# Substitutions in a nanobody against an arrestin-like protein

The target was an arrestin-like N-terminal domain-containing protein from Euzebya.

Target sequence: MIVLETDRRVAVVGDVVRARASWQHDKAPKEVRVELRWYTEGRGTRNRGVVDRVVHTADAGPIPPVFEAVLTVPREGPVTYDGSMIRIRWEVHATVDVAWARDPDQSVPLVVRPGVAEDG

Starting nanobody, numbered sequentially: QVQLVESGGGLVQPGGSLRLSCAASGFTSGIRPMSWVRQAPGEGFEWVSSIFTDGSTVDGDSAKGRFTTSRDDAKNTLYLQMSNLQPEDTGVYYCATLIYDDSRRASPSWGQGTQVTVSS

Modelled complex:
């Protein structure tokens, strides 16, 4: 089970999003990742991008079952778009990578808006 | 060098109480999430509780209603107040935190542990 929380559900390009995650699993994870990513839905070529990532590995011992991540929305790149033919969605996504089993994951949606015009 | 030193363990009878401490030193900056984890003889690690940078806590199932996690930021010390202890709470109790390198990767750092024994 993963619990994933963020400090905001709406961000402007250039903002930071703070995420916290906690999990409980029978098997010790090899790695835990929290990613800020976007993807397209609808017609046409499917596209996706991971724009920021924080990774914890078990290289030096078992991973504690919580962490916090600060993720930055880039100033350039796609924003949330909710059109009838193509949609662009954003999320913060946590993955607990365990051996020999399906990796638990969880997502929290995020709305990304463009920045304010400089003259306006 | 980050160092975590647990203390406060000991032998108690069922129903008793203990307060564990984890003295942290060597942090170059800031308050970090910290966790209590325990291990019974011959078993894997079990998460007890965690505290985030804002002081909020998340408890594991075994700790709910009986254990309280807190932190004294001025002393860089994590506490676990345990009450109504039962034989199944016996084990070595560790505190842990994450040590970040500058590549957005983190690895765990653990103390040496303190023994808690609950027996009648």
């Amino acid at each position: 089970m993963i619990v994933l929380e963020t400090d905001r559900r709406v961000a402007v390009v250039g903002d930071v999003v703070r995420a916290r995650a906690s999990w409980q699993h029978d098997k010790a994870p090899k790695e835990v990742r929290v990613e800020l990513r976007w993807y397209t839905e609808g017609r046409g070529t499917r596209n996706r991008g991971v724009v920021d990532r924080v990774v914890h590995t078990a290289d030096a011992g078992p991973i504690p079952p919580v962490f916090e991540a600060v993720l930055t929305v880039p100033r350039e790149g796609p924003v949330t778009y909710d059109g009838s033919m193509i949609r662009i969605r954003w999320e913060v996504h946590a993955t607990v990578d365990v051996a020999w089993a399906r990796d638990p994951d969880q997502s929290v949606p995020l709305v990304v808006r463009p920045g304010v015009a400089e003259d306006g | 060098q980050v160092q975590l030193v647990e203390s406060g363990g000991g032998l108690v009878q069922p129903g008793g109480s203990l307060r564990l401490s984890c003295a942290a030193s060597g942090f170059t900056s800031g308050i970090r999430p910290m966790s209590w984890v325990r291990q019974a003889p011959g078993e894997g690690f079990e998460w007890v509780s965690s505290i985030f940078t804002d002081g909020s806590t998340v408890d594991g199932d075994s700790a709910k209603g009986r254990f309280t996690t807190s932190r004294d930021d001025a002393k860089n010390t994590l506490y676990l107040q345990m009450s109504n202890l039962q034989p199944e709470d016996t084990g070595v109790y560790y505190c842990a935190t994450l040590i970040y390198d500058d590549s957005r990767r983190a690895s765990p750092s653990w103390g040496q542990g303190t023994q808690v024994t609950v027996s009648s």

All structures and effects on binding were computed rather than measured.

## R104P+S107F

In the binder's CDR3, Arg104 formed a salt bridge with target Asp52 and hydrogen bonds to the target backbone at Val55 and Val70, while Ser107 grazed the surface. The predicted outcome was a loss of affinity. No reliable pose emerged, possibly because proline lacks both arginine's charge and a backbone amide hydrogen.

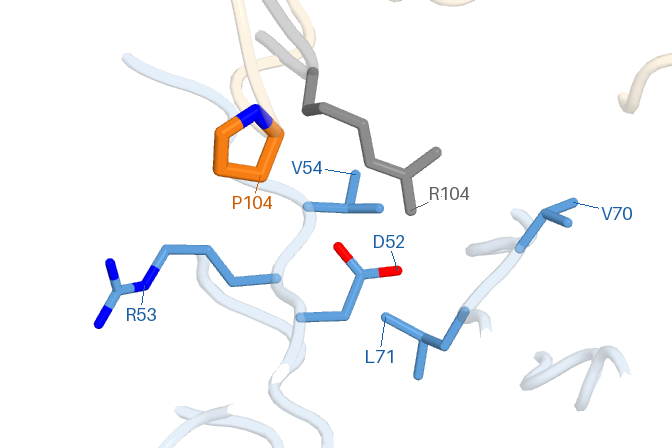
R104P, with the old side chain gray, the new one orange, and target residues including Asp52 and Val70 blue. These views use one predicted model apiece and draw its polar contacts as dashes; the text counts only contacts that most of the models share.

## S35K+A106V

Binder Ser35 skimmed target Pro64 and Val66, and Ala106 shared backbone hydrogen bonds with target Val55 and Thr57. These substitutions shifted predicted binding favorably and were carried forward. In an altered pose, Lys35 hydrogen-bonded to target His56 and the Pro62 backbone, while Val106 lost the backbone pairing. Lysine's reach may have outweighed that loss.

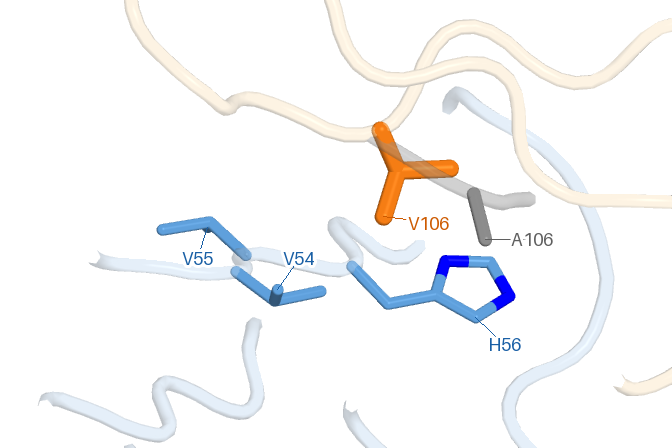
A106V beside target Val54, Val55 and His56.

## T57V+V106A

Binder Thr57 had no stable contact, and Val106 brushed target Val54 and Val55. Against the running best, the mutant's predicted binding was far inferior. It could not be placed with confidence, which the earlier contacts did not explain.

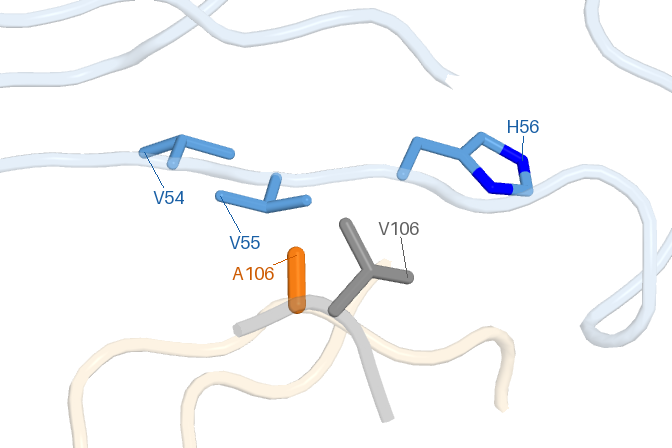
V106A beside target Val54, Val55 and His56.

## D54N+V58F

In CDR2, Asp54 formed a salt bridge with target Arg20, and Val58 rested on target Val66. When modeled, the pair appeared to impair binding severely. The pose became uncertain, and the effects of lost charge and added bulk could not be separated.

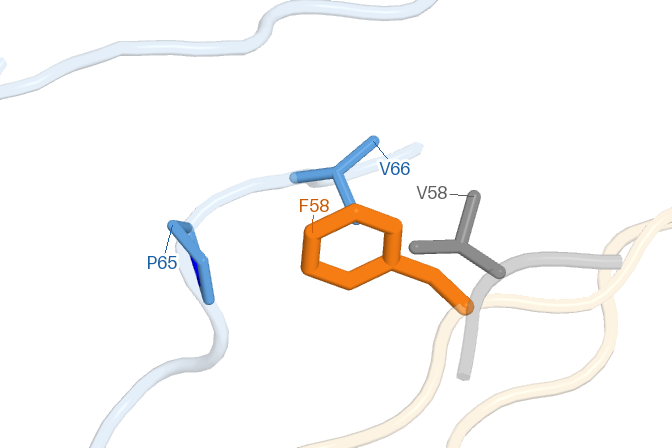
V58F near target Pro65 and Val66.

## V58F+Y100E+P108T

Binder Val58 lay against target Val66, Tyr100 against target Val54 and Val70, and Pro108 against target Ala60. A gain of affinity was predicted, making this the running best. The binder moved: Phe58 met target Arg20, Glu100 had no lasting partner, and Thr108 replaced Lys35 in hydrogen-bonding to target His56. An aromatic face against arginine and a hydroxyl beside histidine may both have helped.

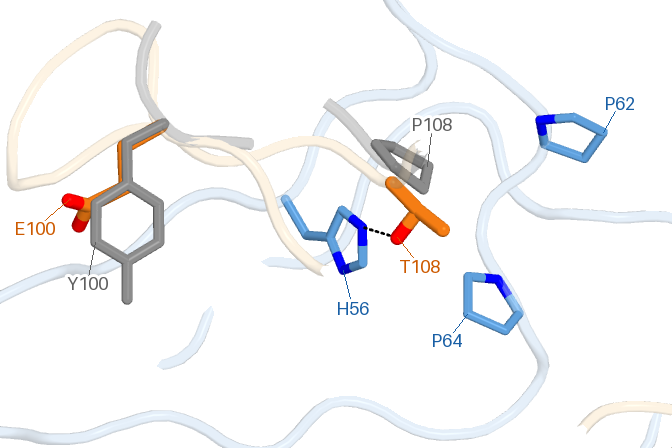
P108T and Y100E with target His56, Pro62 and Pro64, the old binder overlaid on the new pose.

## F58Y+R104W

Binder Phe58 contacted target Arg20, and Arg104 held target Asp52, Val55 and Val70. Placed in the running best, these substitutions shifted computed binding sharply for the worse. No dependable complex resulted, perhaps because tryptophan could not replace the salt bridge.

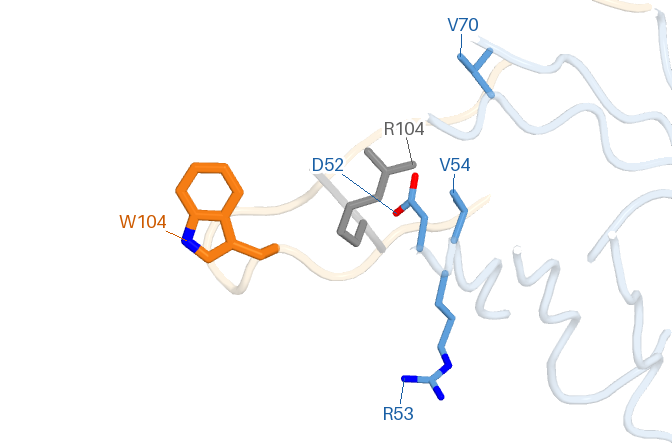
R104W overlaid on the earlier pose, near target Asp52 and Val70.

## L98N+S107K

Binder Leu98 lightly touched target His56 and Glu68, and Ser107 lay on target Ala60. Predicted binding was indistinguishable from that of the running best, which was retained. Asn98 remained marginal and Lys107 still met target Ala60, suggesting that neither position bore much load here.

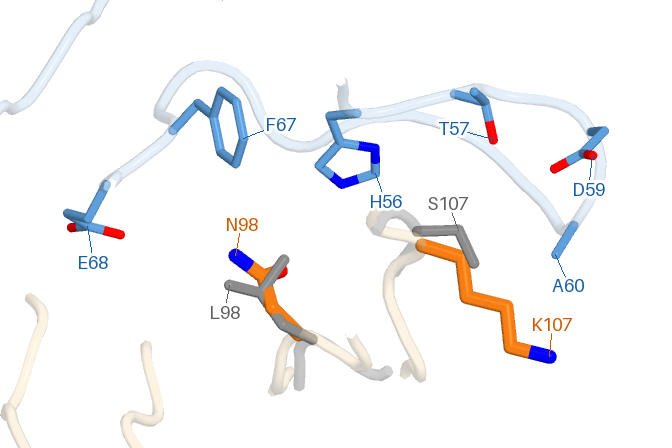
S107K and L98N with target His56, Ala60, Phe67 and Glu68.

## R104L+V106Q+T108H

Binder Arg104 paired with target Asp52, Val106 nestled against target Val54, His56 and Phe67, and Thr108 hydrogen-bonded to that histidine. In the model, the combination appeared to weaken binding greatly. No clear pose remained; lost charge and crowding along the target strand were plausible causes.

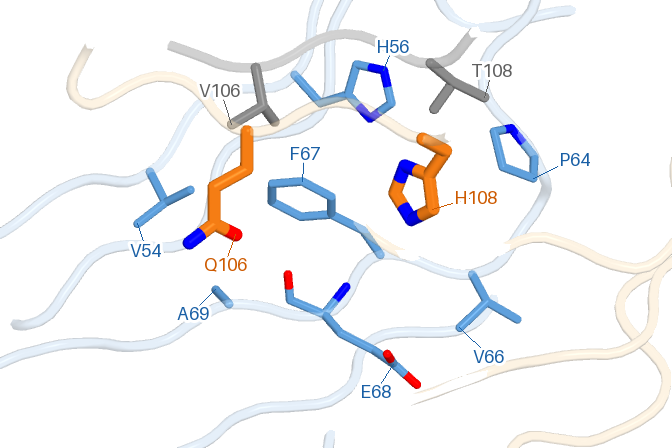
V106Q and T108H with target Val54, His56, Pro64 and Phe67.

## F58D+R104H+T108L

Binder Phe58, Arg104 and Thr108 engaged target Arg20, Asp52 and His56, respectively. The prediction was a large loss of affinity. The binder found no convincing placement, perhaps because an aromatic ring, a long cation and a hydroxyl disappeared together.

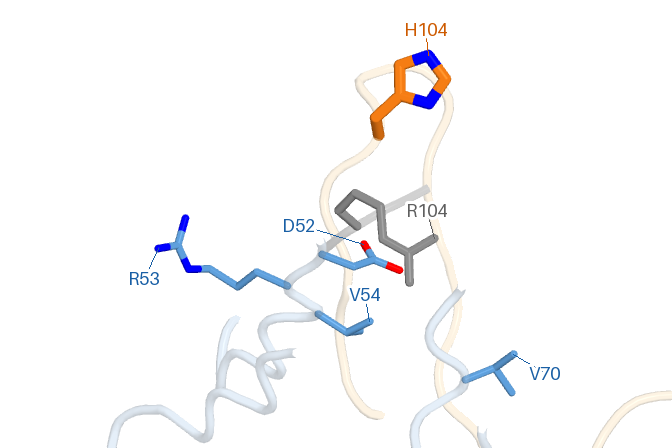
R104H overlaid on the earlier pose, near target Asp52 and Val70.

## P33A+V106A

Pro33 in CDR1 had no persistent contact, while binder Val106 paired with the target backbone at Val55 and Thr57. The substitutions moved predicted binding favorably and were kept. Ala106 retained the bond to target Val55 and added one to His56, while binder Ala33, Lys35 and Ser50 settled against target Glu68. Smaller residues may have allowed a closer fit. V106A had earlier accompanied a large loss, so context evidently mattered.

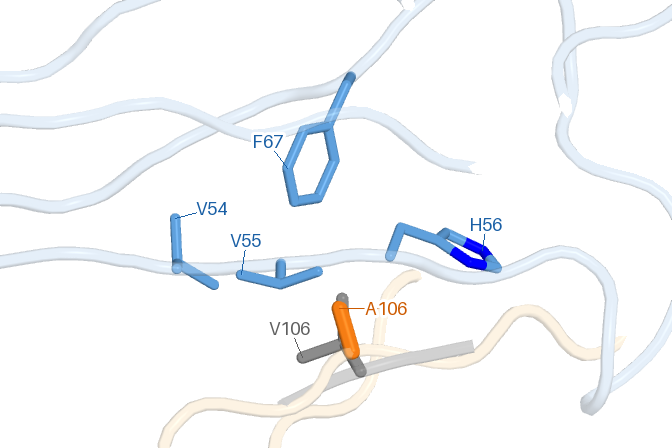
V106A with target Val54, Val55, His56 and Phe67.

## D54Y+F58K+E100F

Binder Asp54 now paired with target Arg18, Phe58 covered target Glu5 to Asp7 and Arg18 to Arg20, and Glu100 touched target Val54. Compared with the running best, modeled binding was much poorer. The pose was unresolved; removing an acid and adding lysine near the target arginines may have caused repulsion.

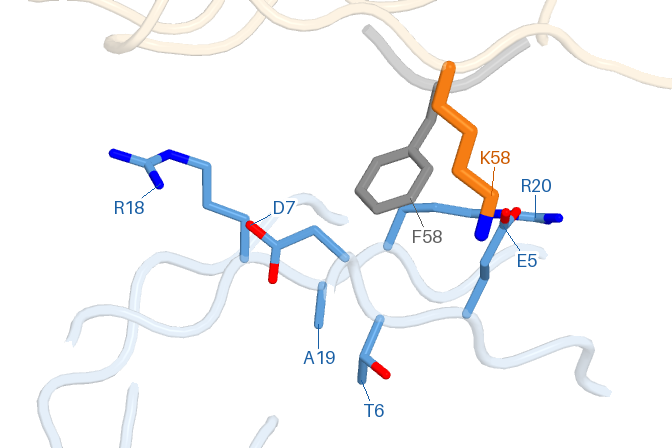
F58K overlaid on the earlier pose, near target Glu5, Arg18 and Arg20.

## F52I+L98I+T108N

Binder Phe52 lay across target Arg18, Glu68 and Val70, Leu98 met target Phe67 and Glu68, and Thr108 bonded to target His56. Modeling indicated strongly impaired binding. Asn108 kept that bond and added one to the target backbone at Pro62, but Ile52 scarcely reached the surface and Ile98 lost target Glu68. The added bond apparently could not offset poorer packing.

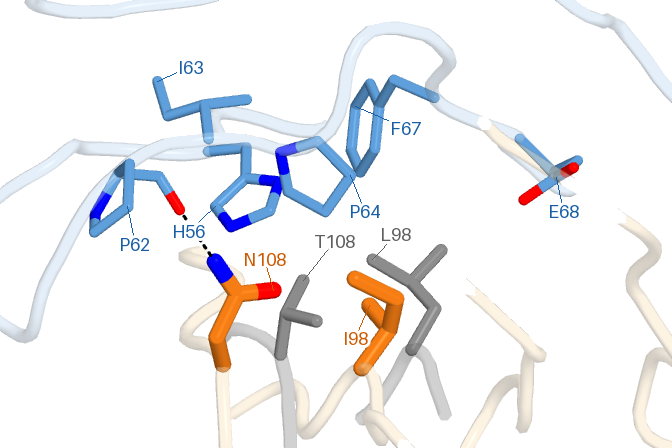
T108N and L98I with target His56, Pro62, Phe67 and Glu68.

## F52Y+A106G+S107G

Binder Phe52 spanned target Arg18, Glu68 and Val70, Ala106 sat against target His56 and Phe67, and Ser107 grazed that histidine. A steep loss of affinity was predicted. No trustworthy pose emerged. Consecutive glycines may have loosened CDR3, or the tyrosine hydroxyl may have fitted poorly.

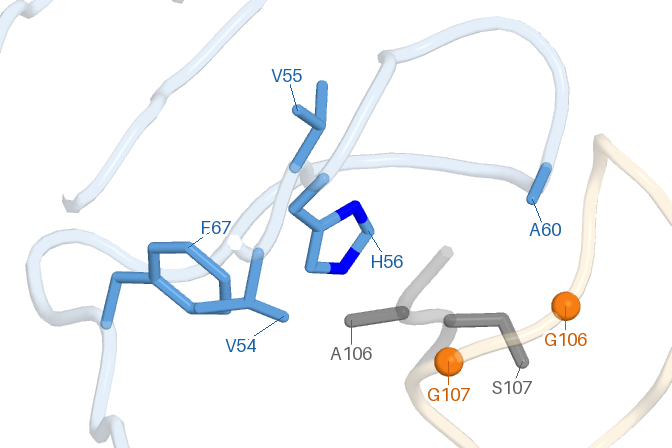
A106G and S107G overlaid on the earlier pose, near target Val55, His56 and Phe67.

## K35S+S56V+F58L

Binder Lys35 formed a salt bridge with target Glu68, Ser56 brushed target Arg18, and Phe58 covered the patch around that arginine. These substitutions left predicted binding about where it was and were not adopted. In a shifted pose, Ser35 lacked the bridge and Leu58 made little contact, but Val56 met target Arg20 and binder Arg32 reached target Glu68, possibly in compensation.

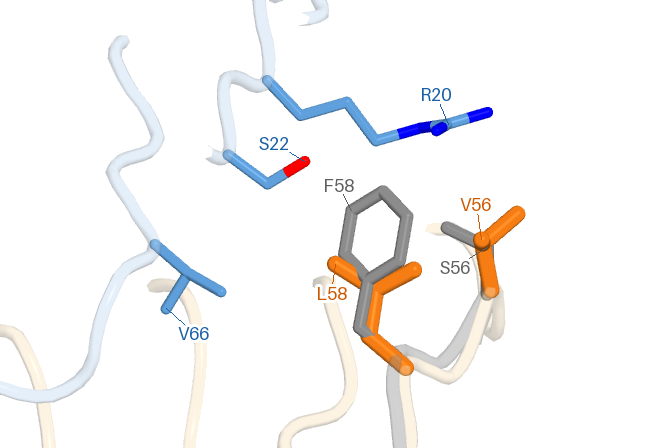
F58L and S56V with target Arg20, Ser22 and Val66, the old binder overlaid on the new pose.

## K35I+F58K+R104K

Binder Lys35 and Arg104 paired with target Glu68 and Asp52, respectively, and Phe58 lay over the target's Arg18 patch. Against the running best, computed binding proved far weaker. Lys104 preserved arginine's contacts, Ile35 lost its predecessor's salt bridge, and Lys58 traded broad packing for a bridge to target Glu5. The cost may therefore have arisen at positions 35 and 58, although none was isolated.

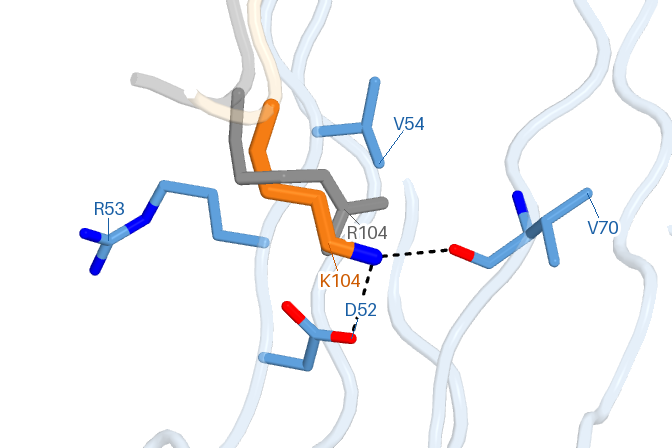
R104K with target Asp52, Val54 and Val70.

## F52R+F58Y+S107R

Binder Phe52 and Phe58 both pressed against target Arg18, while Ser107 skimmed target His56. The modeled substitutions appeared to damage binding badly. Placement was unreliable, conceivably because Arg52 brought positive charge beside the target arginine.

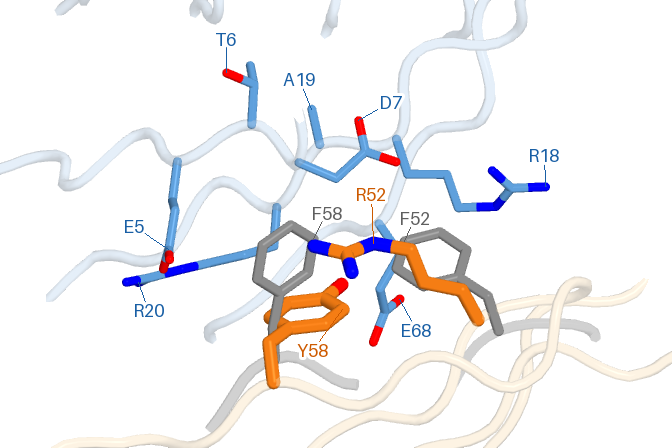
F58Y and F52R overlaid on the earlier pose, near target Arg18, Arg20 and Glu68.

## D54N+T57V

Binder Asp54 formed a salt bridge with target Arg18, and binder Thr57 had no regular partner. Essentially no change in affinity was predicted, and the running best stood. Asn54 hydrogen-bonded to the same arginine while Val57 stayed unengaged, suggesting that a neutral polar group sufficed at position 54.

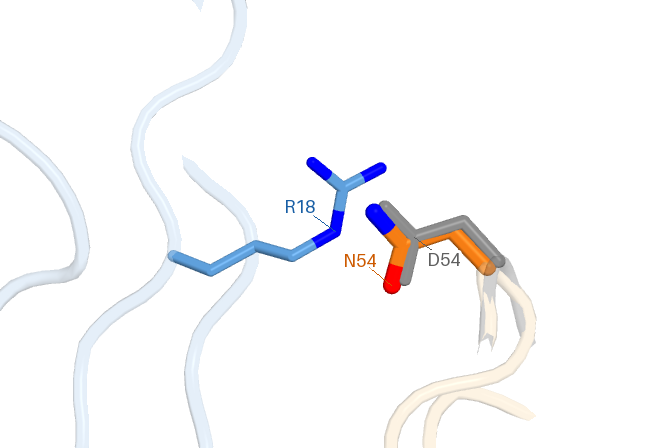
D54N beside target Arg18.

## F52L+S107L

Binder Phe52 contacted target Arg18, Glu68 and Val70, whereas Ser107 hardly reached target His56. Introduced into the running best, the pair shifted predicted binding very unfavorably. No secure pose was found. Like isoleucine, leucine may have been a poor replacement for the flat ring at position 52.

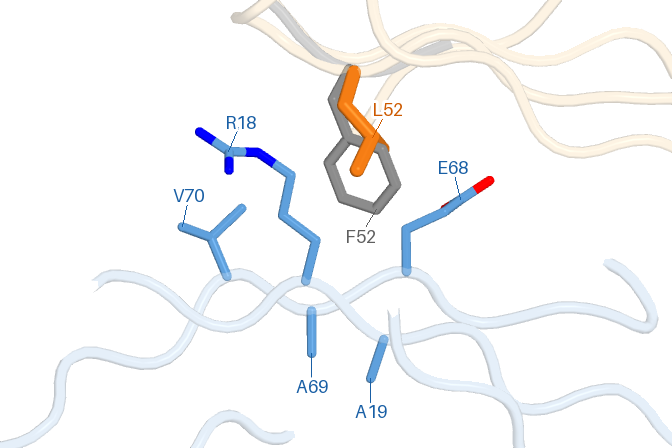
F52L overlaid on the earlier pose, near target Arg18, Glu68 and Val70.

## S56Q+F58K+R105I

Binder Ser56 and Arg105 made only glancing contacts, whereas Phe58 lay broadly over target Arg18, Arg20 and their neighbors. Set against the running best, predicted binding was greatly inferior. The complex was poorly defined, with lost aromatic packing a plausible but unisolated cause.

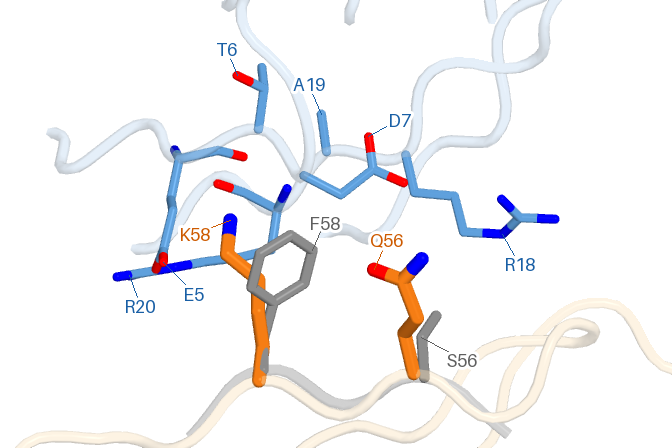
F58K and S56Q overlaid on the earlier pose, near target Glu5, Arg18 and Arg20.

## The final design and the target's preferences

The overall best was P33A+S35K+V58F+Y100E+P108T, with a confidently modeled interface and far better predicted binding than the starting nanobody.

Final sequence: QVQLVESGGGLVQPGGSLRLSCAASGFTSGIRAMKWVRQAPGEGFEWVSSIFTDGSTFDGDSAKGRFTTSRDDAKNTLYLQMSNLQPEDTGVYYCATLIEDDSRRASTSWGQGTQVTVSS

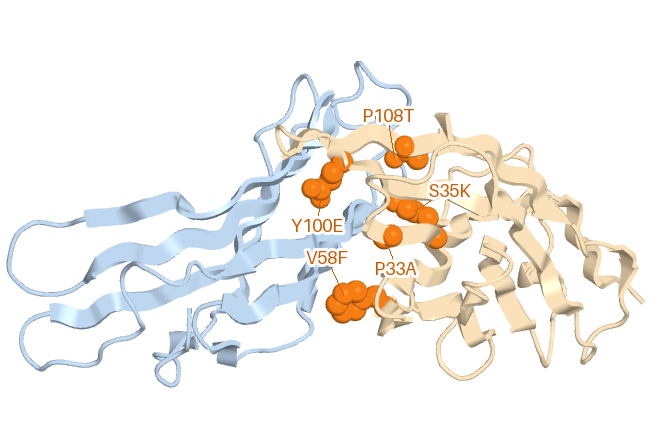
The final complex, with the target pale blue, the binder pale orange, and side chains differing from the start as orange spheres.

The predictions favored a CDR3 running along the target strand from Asp52 to His56. This involved a long cation at binder position 104 facing target Asp52, a compact alanine or valine at 106 beside the strand, and threonine at 108 bonding to target His56. In CDR2, they favored phenylalanine at 52 and 58 over the target's Arg18 region, and a hydrogen-bond acceptor, aspartate or asparagine, at 54. Small Ala33, cationic Lys35 and polar Ser50 of the binder surrounded target Glu68, while framework aromatics Phe45, Trp47 and Trp110 covered target Pro64 to Val66.

The predictions disfavored mutants that replaced binder Arg104 or Phe52, put a charge or tyrosine at 58, or introduced consecutive glycines into CDR3. Because every mutant combined substitutions, these preferences for individual positions remained inferences.